Side-chain changes in a minibinder against bacterial 3,4-dihydroxy-2-butanone 4-phosphate synthase

The binder covered a surface built largely from loops, with a few strand and helix residues among them, where nonpolar side chains lay beside a cluster of acidic ones. That surface belonged to bacterial 3,4-dihydroxy-2-butanone 4-phosphate synthase, an enzyme of riboflavin biosynthesis.

Target sequence: MTALNTIEEIIEDIRLGKMVILMDDEDRENEGDLMVAAEKVTPEIINFMVSKGRGLLCQTLTETMARQLGLTAMVAHNTEQFGTNFTISIEAAEGVTTGISVFDRARTIQVAAAPQSTPMDIVSPGHVFPIVAKKGGVLERNGHTEAGCDLAQLAGLAPSCAIIEILNEDGSMARRPDLEVFAKLHGLKIGTIADLIEYRRSLLNQKVPRSAKATPRVLEPA

Starting binder sequence: MTQLEAMQLAMGKYYTGDKEQDIKNMAELHRKYPDDKTVLQVIRTVLRFSYGYDAVKEFEELIKQ

Modelled complex:
């Protein structure tokens, strides 16, 4: 395996409904998530994610999508410098049984990402855990949540991914050497949030005159 | 316990929105259910998405004691 895939390669796999690995590679060497566009999930993809990634199956949503579904933060208040953007957990209102099967979770994720979904299409609690991305994406917050929404949007899809942490068989967090082995073993492309940030910044430079490089950029240190 | 039960517990009783306090609270949650791998997984996920990997690392050092 070469070191890392380009963000263009990652976006193309997302567009095709393939899973990718995205790492947080800033000042840490460690965590990666499996990601796939929410509108492209299948029961087989969910089965792979839960059996091979082994983490908590989450779904990234934009603020607009979360409002469209009637979702609110899981924790309403308390002290906050920096809170989580988890919403209440969800399940499709129809077409599921217990909600936990790979079939039911794939349906829940697709329903939540559907452009015409309403609060009537989901119930709570459920077995999918939405996390709301900041509006500016990775340019505002350097997180896997923002990366998932950004990648799906850049691929021309509903701006939502199913994501799951990648753990080793012993339950420890997979680190970059483990993730490179995992990617090679399963034929998955692997990239970083840092490269996605750079890619998005390059698109902004294409939209503004070259002299506008003095224009301030939004940078959110982690 | 199930992932749903663990998530409801962590976010309902232990999460406050203060990073330092939540690292301590999650260590307390782990101590209450030390053999439950699902609780441990959920703690790590909540801390990572809330505060980043440094919080997970601090939590893991705290429970090694």
């Amino acid at each position: 395996m070469t070191a890392l895939n380009t963000i263009e390669e990652i976006i193309e796999d997302i567009r095709l409904g393939k899973m990718v690995i995205l790492m947080d590679d800033e000042d840490r060497e460690n965590e990666g998530d499996l990601m796939v566009a929410a509108e492209k999930v299948t029961p087989e993809i969910i089965n792979f994610m839960v059996s091979k990634g082994r983490g908590l199956l989450c779904q990234t949503l934009t603020e607009t999508m979360a409002r469209q579904l009637g979702l609110t933060a899981m924790v309403a208040h308390n002290t906050e410098q920096f809170g989580t953007n988890f919403t209440i957990s969800i399940e499709a209102a129809e077409g599921v049984t217990t909600g936990i099967s790979v079939f039911d979770r794939a349906r829940t994720i697709q329903v939540a990402a559907a452009p015409q979904s309403t609060p009537m299409d989901i119930v709570s609690p459920g077995h999918v855990f939405p996390i709301v991305a900041k509006k500016g994406g990775v340019l505002e917050r350097n997180g896997h949540t923002e990366a998932g929404c950004d990648l799906a949007q850049l691929a021309g899809l509903a701006p939502s991914c199913a994501i799951i942490e990648i753990l080793n068989e012993d339950g420890s967090m997979a680190r970059r050497p483990d993730l490179e082995v995992f990617a090679k073993l399963h034929g998955l492309k692997i990239g970083t949030i840092a490269d996605l940030i750079e890619y998005r910044r390059s698109l902004l430079n294409q939209k503004v005159p070259r002299s506008a490089k003095a224009t301030p950029r939004v940078l959110e240190p982690a | 316990m199930t992932q749903l039960e663990a998530m409801q517990l962590a976010m309902g009783k232990y999460y406050t929105g203060d990073k330092e306090q939540d690292i301590k609270n999650m260590a307390e949650l782990h101590r209450k259910y030390p053999d439950d791998k699902t609780v441990l997984q959920v703690i790590r996920t909540v801390l990572r998405f809330s505060y980043g990997y440094d919080a997970v690392k601090e939590f893991e050092e705290l429970i090694k004691q």

The 65-residue minibinder met the target mainly through its first and third helices. Each design below was made from, and compared with, the best one so far, called the working design. All structures and outcomes were computed, and none was measured.

1. D18L/Y53K changed the binder's loop residue Asp18, which grazed target Thr79, and Tyr53 in helix 4, which rested against target Glu31. The result was a large loss of predicted affinity. No reliable bound arrangement emerged, and the loss could not be assigned to either change.

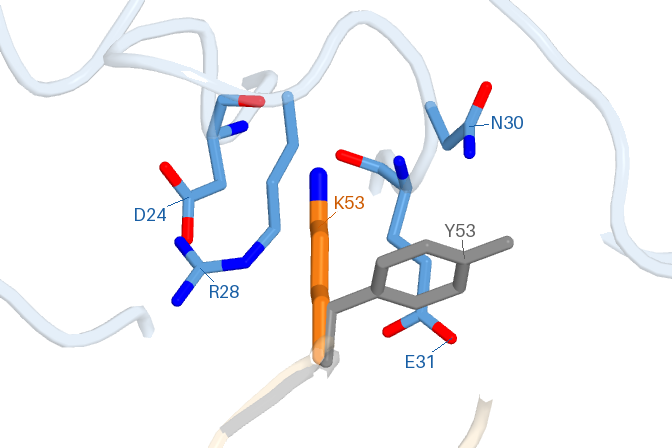
Y53K overlaid on the earlier pose near target Arg28 and Glu31, with the old side chain gray, the new one orange and target residues blue. Dashes in these pictures mark polar contacts in a single prediction; the text follows the consensus of the predictions, so the two can differ.

2. F49V/Y53D again replaced the tyrosine beside target Glu31, together with binder Phe49 in helix 3, which nestled against target Phe86, Ile131 and Ile163 and hydrogen-bonded through its backbone to Arg141. The binder bearing both changes was predicted to perform far worse than the working design. It could not be placed with confidence. Valine may have underfilled the nonpolar pocket, or aspartate may have repelled target Glu31.

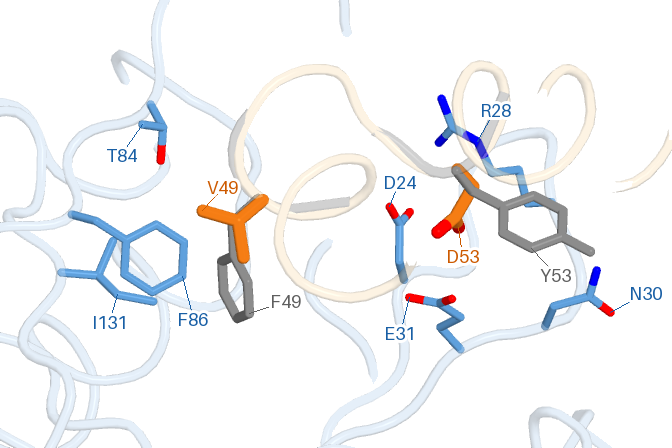
F49V/Y53D overlaid on the earlier pose, with target Glu31, Phe86 and Ile131.

3. M11F put an aromatic ring in helix 1, where binder Met11 lay against target Met74, Val75 and Thr84. Set against the working design, its computed affinity came out far behind. The model gave no dependable complex. Perhaps, in this version of the binder, a rigid ring could not settle where flexible methionine had.

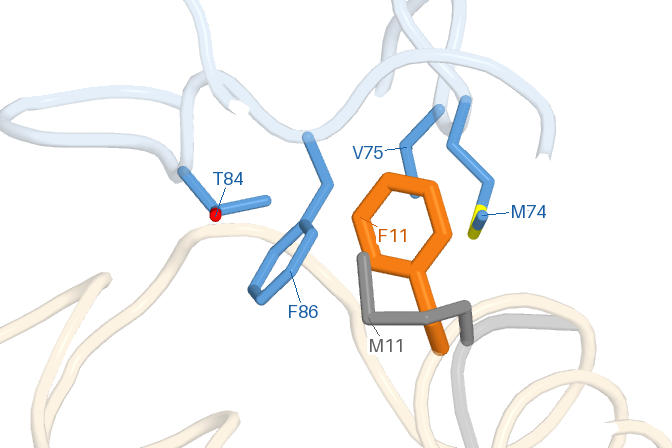
M11F overlaid on the earlier pose, with target Met74, Val75 and Thr84.

4. Q3E altered binder Gln3 in helix 1, which hydrogen-bonded to the backbone of target Gly55 and touched Leu56. According to the prediction, this design bound far worse than the working design. Its placement was uncertain, but chemistry suggested a cause: glutamine can donate a hydrogen bond to a backbone carbonyl, whereas charged glutamate cannot and is costlier to bury.

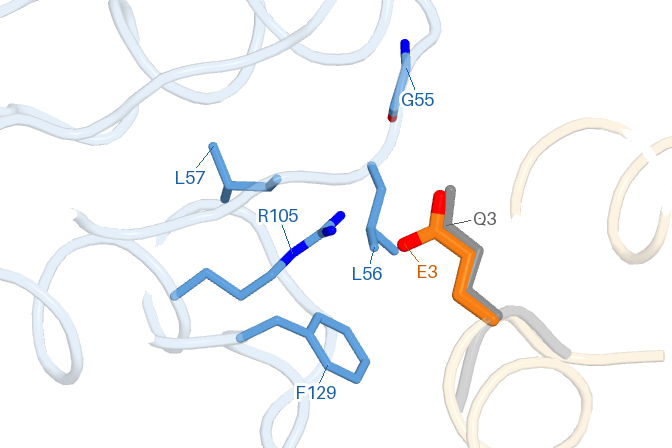
Q3E overlaid on the earlier pose, with target Gly55 and Leu56.

5. F49W enlarged the binder ring that sat among target Phe86, Ile131 and Ile163. The binder with tryptophan fell far short of the working design in modelled binding. No trustworthy pose remained, possibly because the double ring was too bulky for the pocket.

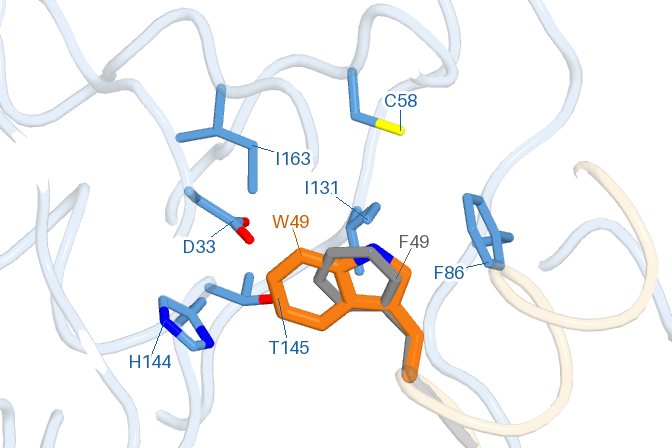
F49W overlaid on the earlier pose, with target Phe86, Ile131 and Ile163.

6. D18Q changed only the binder's loop aspartate, which scarcely reached target Thr79. Predicted affinity dropped steeply. No convincing complex formed, and so slight a contact did not explain why. Aspartate may have supported the binder's own loop shape, which would also fit the loss with D18L/Y53K.

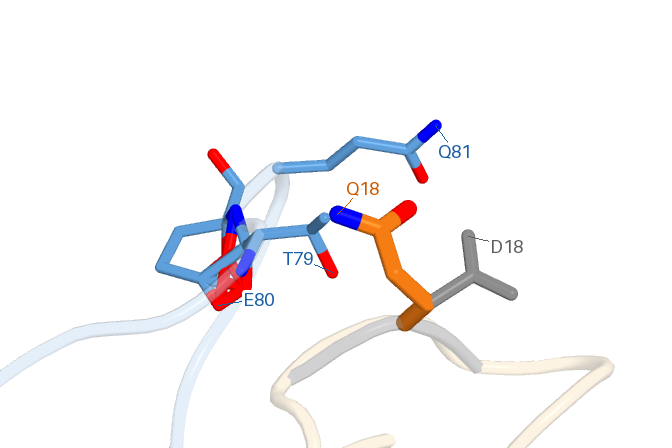
D18Q overlaid on the earlier pose, with target Thr79, Glu80 and Gln81.

7. R48G removed the side chain of binder Arg48 in helix 3, which formed salt bridges with target Asp33 and Glu165 and a hydrogen bond with His144. In the calculation, this binder badly underperformed the working design. It had no well-defined position on the target. Glycine probably left the acidic cluster without a partner and may also have loosened the helix.

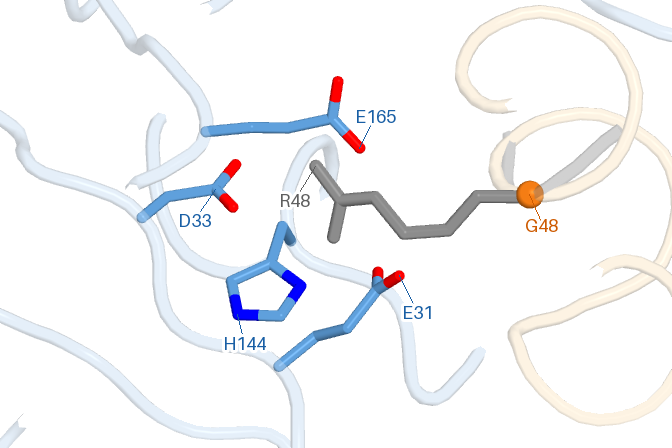
R48G overlaid on the earlier pose, with target Asp33, His144 and Glu165.

8. L4I moved the branch point of binder Leu4 in helix 1, which leaned on target Pro125, His127 and Phe129. Its predicted affinity came out ahead, and it replaced the starting sequence as the working design. Ile4 touched only target Phe129, and the binder shifted. Binder Gln3 and Tyr15 gained hydrogen bonds to the target backbone at Arg54 and Phe86, respectively, and binder Met11 reached target Phe86, although binder Tyr15 and Gln41 gave up other contacts. The benefit plausibly came from this overall reseating.

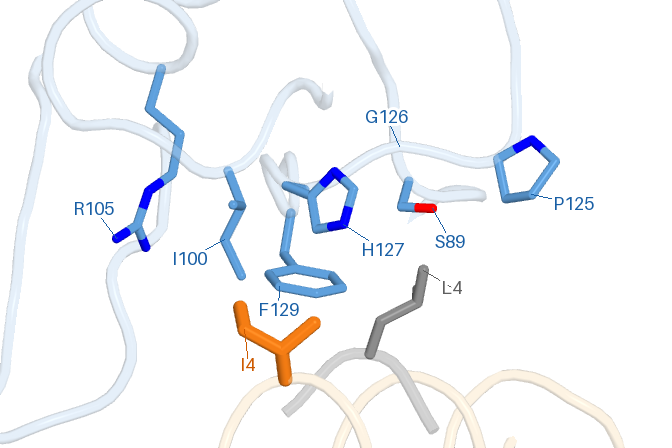
L4I with target Pro125, His127 and Phe129.

9. F49H replaced binder Phe49, which by then touched target Asp33, Cys58 and Glu165 as well as Phe86, Ile131 and Ile163. The prediction had this design binding better than the working design, so the change was kept. His49 retained contact with target Phe86 and Ile131 and the backbone hydrogen bond to Arg141, while binder Ile4 picked up target His127. A smaller, polar ring probably suited a pocket with an acidic edge, filling more of it than valine without the bulk of tryptophan.

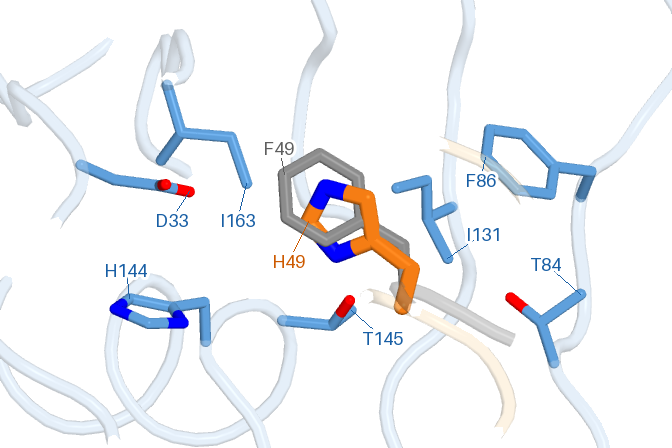
F49H with target Asp33, Phe86, Ile131 and Thr145.

10. M11F was tried on the updated binder, whose Met11 contacted target Met74 and Phe86. The binder with this change roughly matched the working design in predicted binding and was not carried forward. Phe11 touched the same target residues as methionine had. The contrast with design 3 suggested that the intervening changes had made room for the ring.

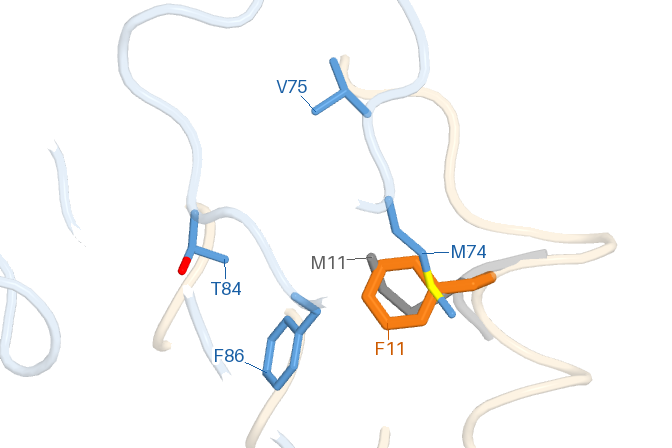
M11F with target Met74, Val75, Thr84 and Phe86.

11. Q41E/R48G altered helix 3 twice. Binder Gln41 had hydrogen-bonded to the backbone of target Arg54 and Gly55 and touched Leu56, while binder Arg48 had engaged target Asp24, Asp33, Glu165 and His144. The pair brought a large loss of computed affinity. No credible pose was found. Losing the arginine may have been enough, as in design 7, so the effect of Q41E remained unknown.

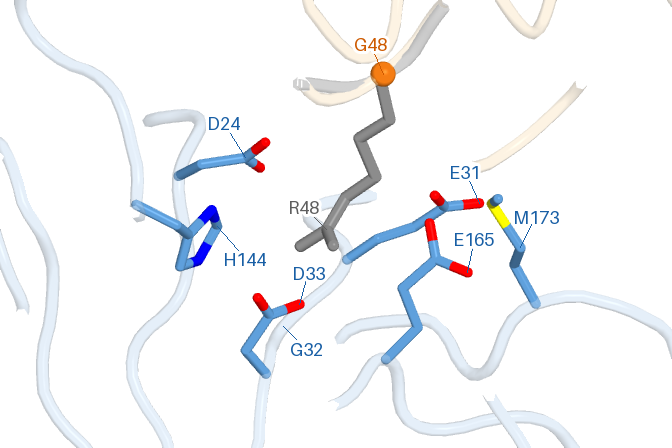
R48G overlaid on the earlier pose, with target Asp24, Asp33, His144 and Glu165.

12. M11F/Q41I replaced binder Met11, next to target Met74 and Phe86, and binder Gln41, bonded to the target backbone at Arg54 and Gly55. The binder bearing both was predicted to outperform the working design and took its place. Phe11 spread across target Met74, Val75, Thr84 and Phe86, and Ile41 lay against target Gly55 and Leu56. Binder His49 gained a hydrogen bond to target Thr145, while binder Thr45 and Ser50 lost theirs to target Glu165 and Arg141. Because M11F alone had been neutral in design 10, nonpolar packing by Ile41 probably made the difference, either alone or in concert with the ring.

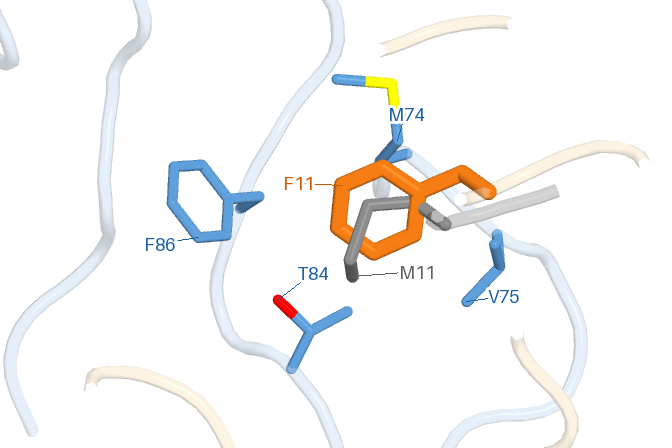
M11F with target Met74, Val75, Thr84 and Phe86.

13. I4E/Y15R put charges at binder Ile4, then against target Pro125, Gly126 and His127, and at the binder's loop residue Tyr15, which covered target Val75 and Thr84 and hydrogen-bonded to the latter's backbone. Its modelled affinity came out behind that of the working design. Glu4 hydrogen-bonded to target Ser89 and still touched Pro125, but Arg15 only brushed target Thr79 and Thr84. The new bond apparently did not repay the lost contacts, though neither change was tested alone.

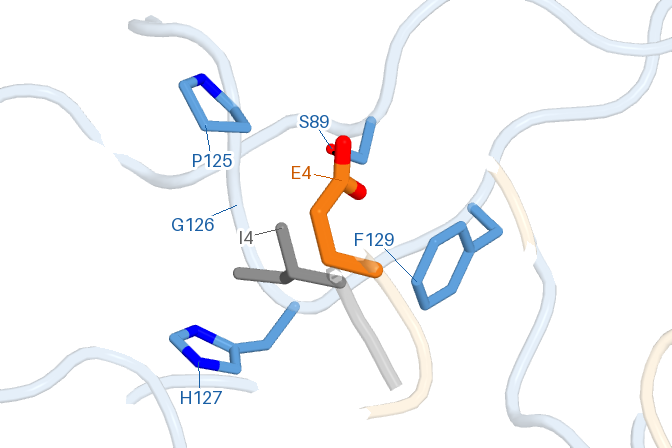
I4E with target Ser89, Pro125, Gly126 and His127.

14. T45Y enlarged binder Thr45 in helix 3, which touched target Leu56. According to the prediction, this design bound far worse than the working design. Tyr45 reached target Leu56, Cys58, Phe86 and Ile131, but the binder moved, its Ile4 leaving target Pro125 and its Phe11 leaving target Met74 and Val75. The large ring seemed to have won its own contacts by levering helix 1 out of place.

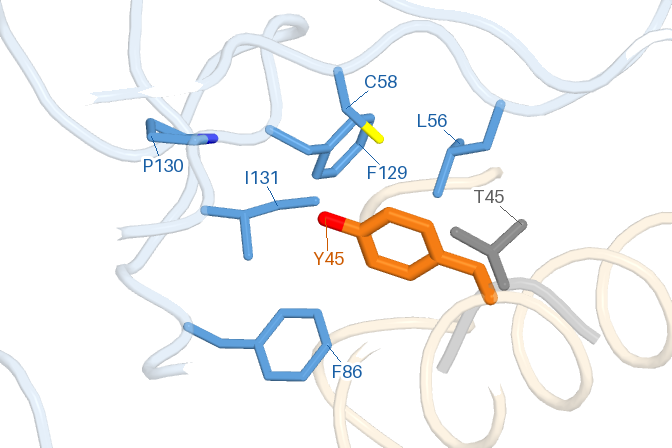
T45Y with target Leu56, Cys58, Phe86 and Ile131.

15. F11I removed the binder ring that spanned target Met74, Val75, Thr84 and Phe86. The binder with isoleucine about equalled the working design in expected affinity, and Phe11 stayed. Ile11 touched only target Met74 and Val75, which suggested that nonpolar contact there was enough in this setting.

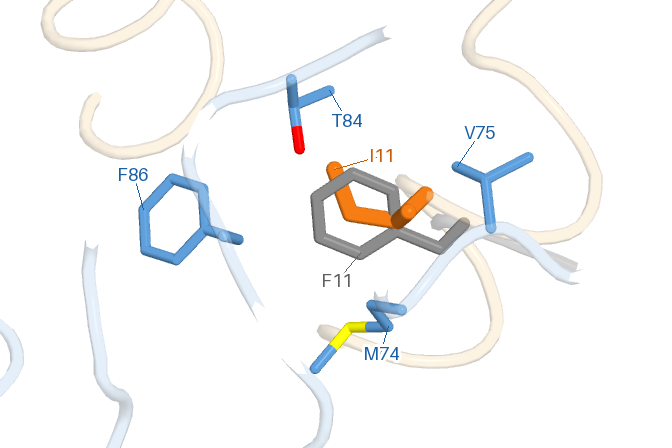
F11I with target Met74, Val75, Thr84 and Phe86.

The best overall was design 12, which carried L4I/M11F/Q41I/F49H. It was predicted to bind far better than the starting binder, and its interface was modelled with confidence.

Final binder sequence: MTQIEAMQLAFGKYYTGDKEQDIKNMAELHRKYPDDKTVLIVIRTVLRHSYGYDAVKEFEELIKQ

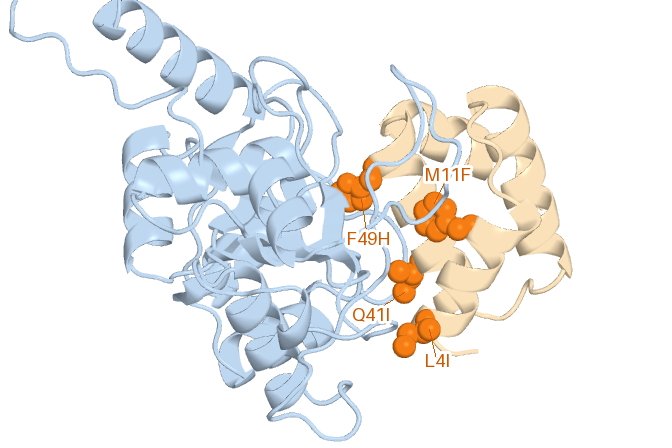
The whole final complex, with the target pale blue, the binder pale orange and the side chains that differ from the start as orange spheres.

The predictions favored a binder that matched both the nonpolar and the acidic parts of this surface. Along helix 1, that meant neutral Gln3 beside target Leu56, isoleucine at position 4 against target Pro125 to His127, and a nonpolar residue at position 11 facing target Met74 and Val75, where phenylalanine and isoleucine served about equally in the final setting. Binder Met7, never varied, lay against target Leu56, Phe86 and Phe129, and binder Tyr15 covered target Val75 and Thr84. Along helix 3, they favored isoleucine at position 41 over target Gly55 and Leu56, a small residue at 45, arginine at 48 for the acids around target Asp33, and histidine at 49 between target Phe86, Ile131 and Thr145. They went against oversized rings at binder positions 45 and 49, a negative charge at 3, charges at 4 and 15 together, glycine at 48, and replacement of the binder's Asp18, even though it hardly met the target.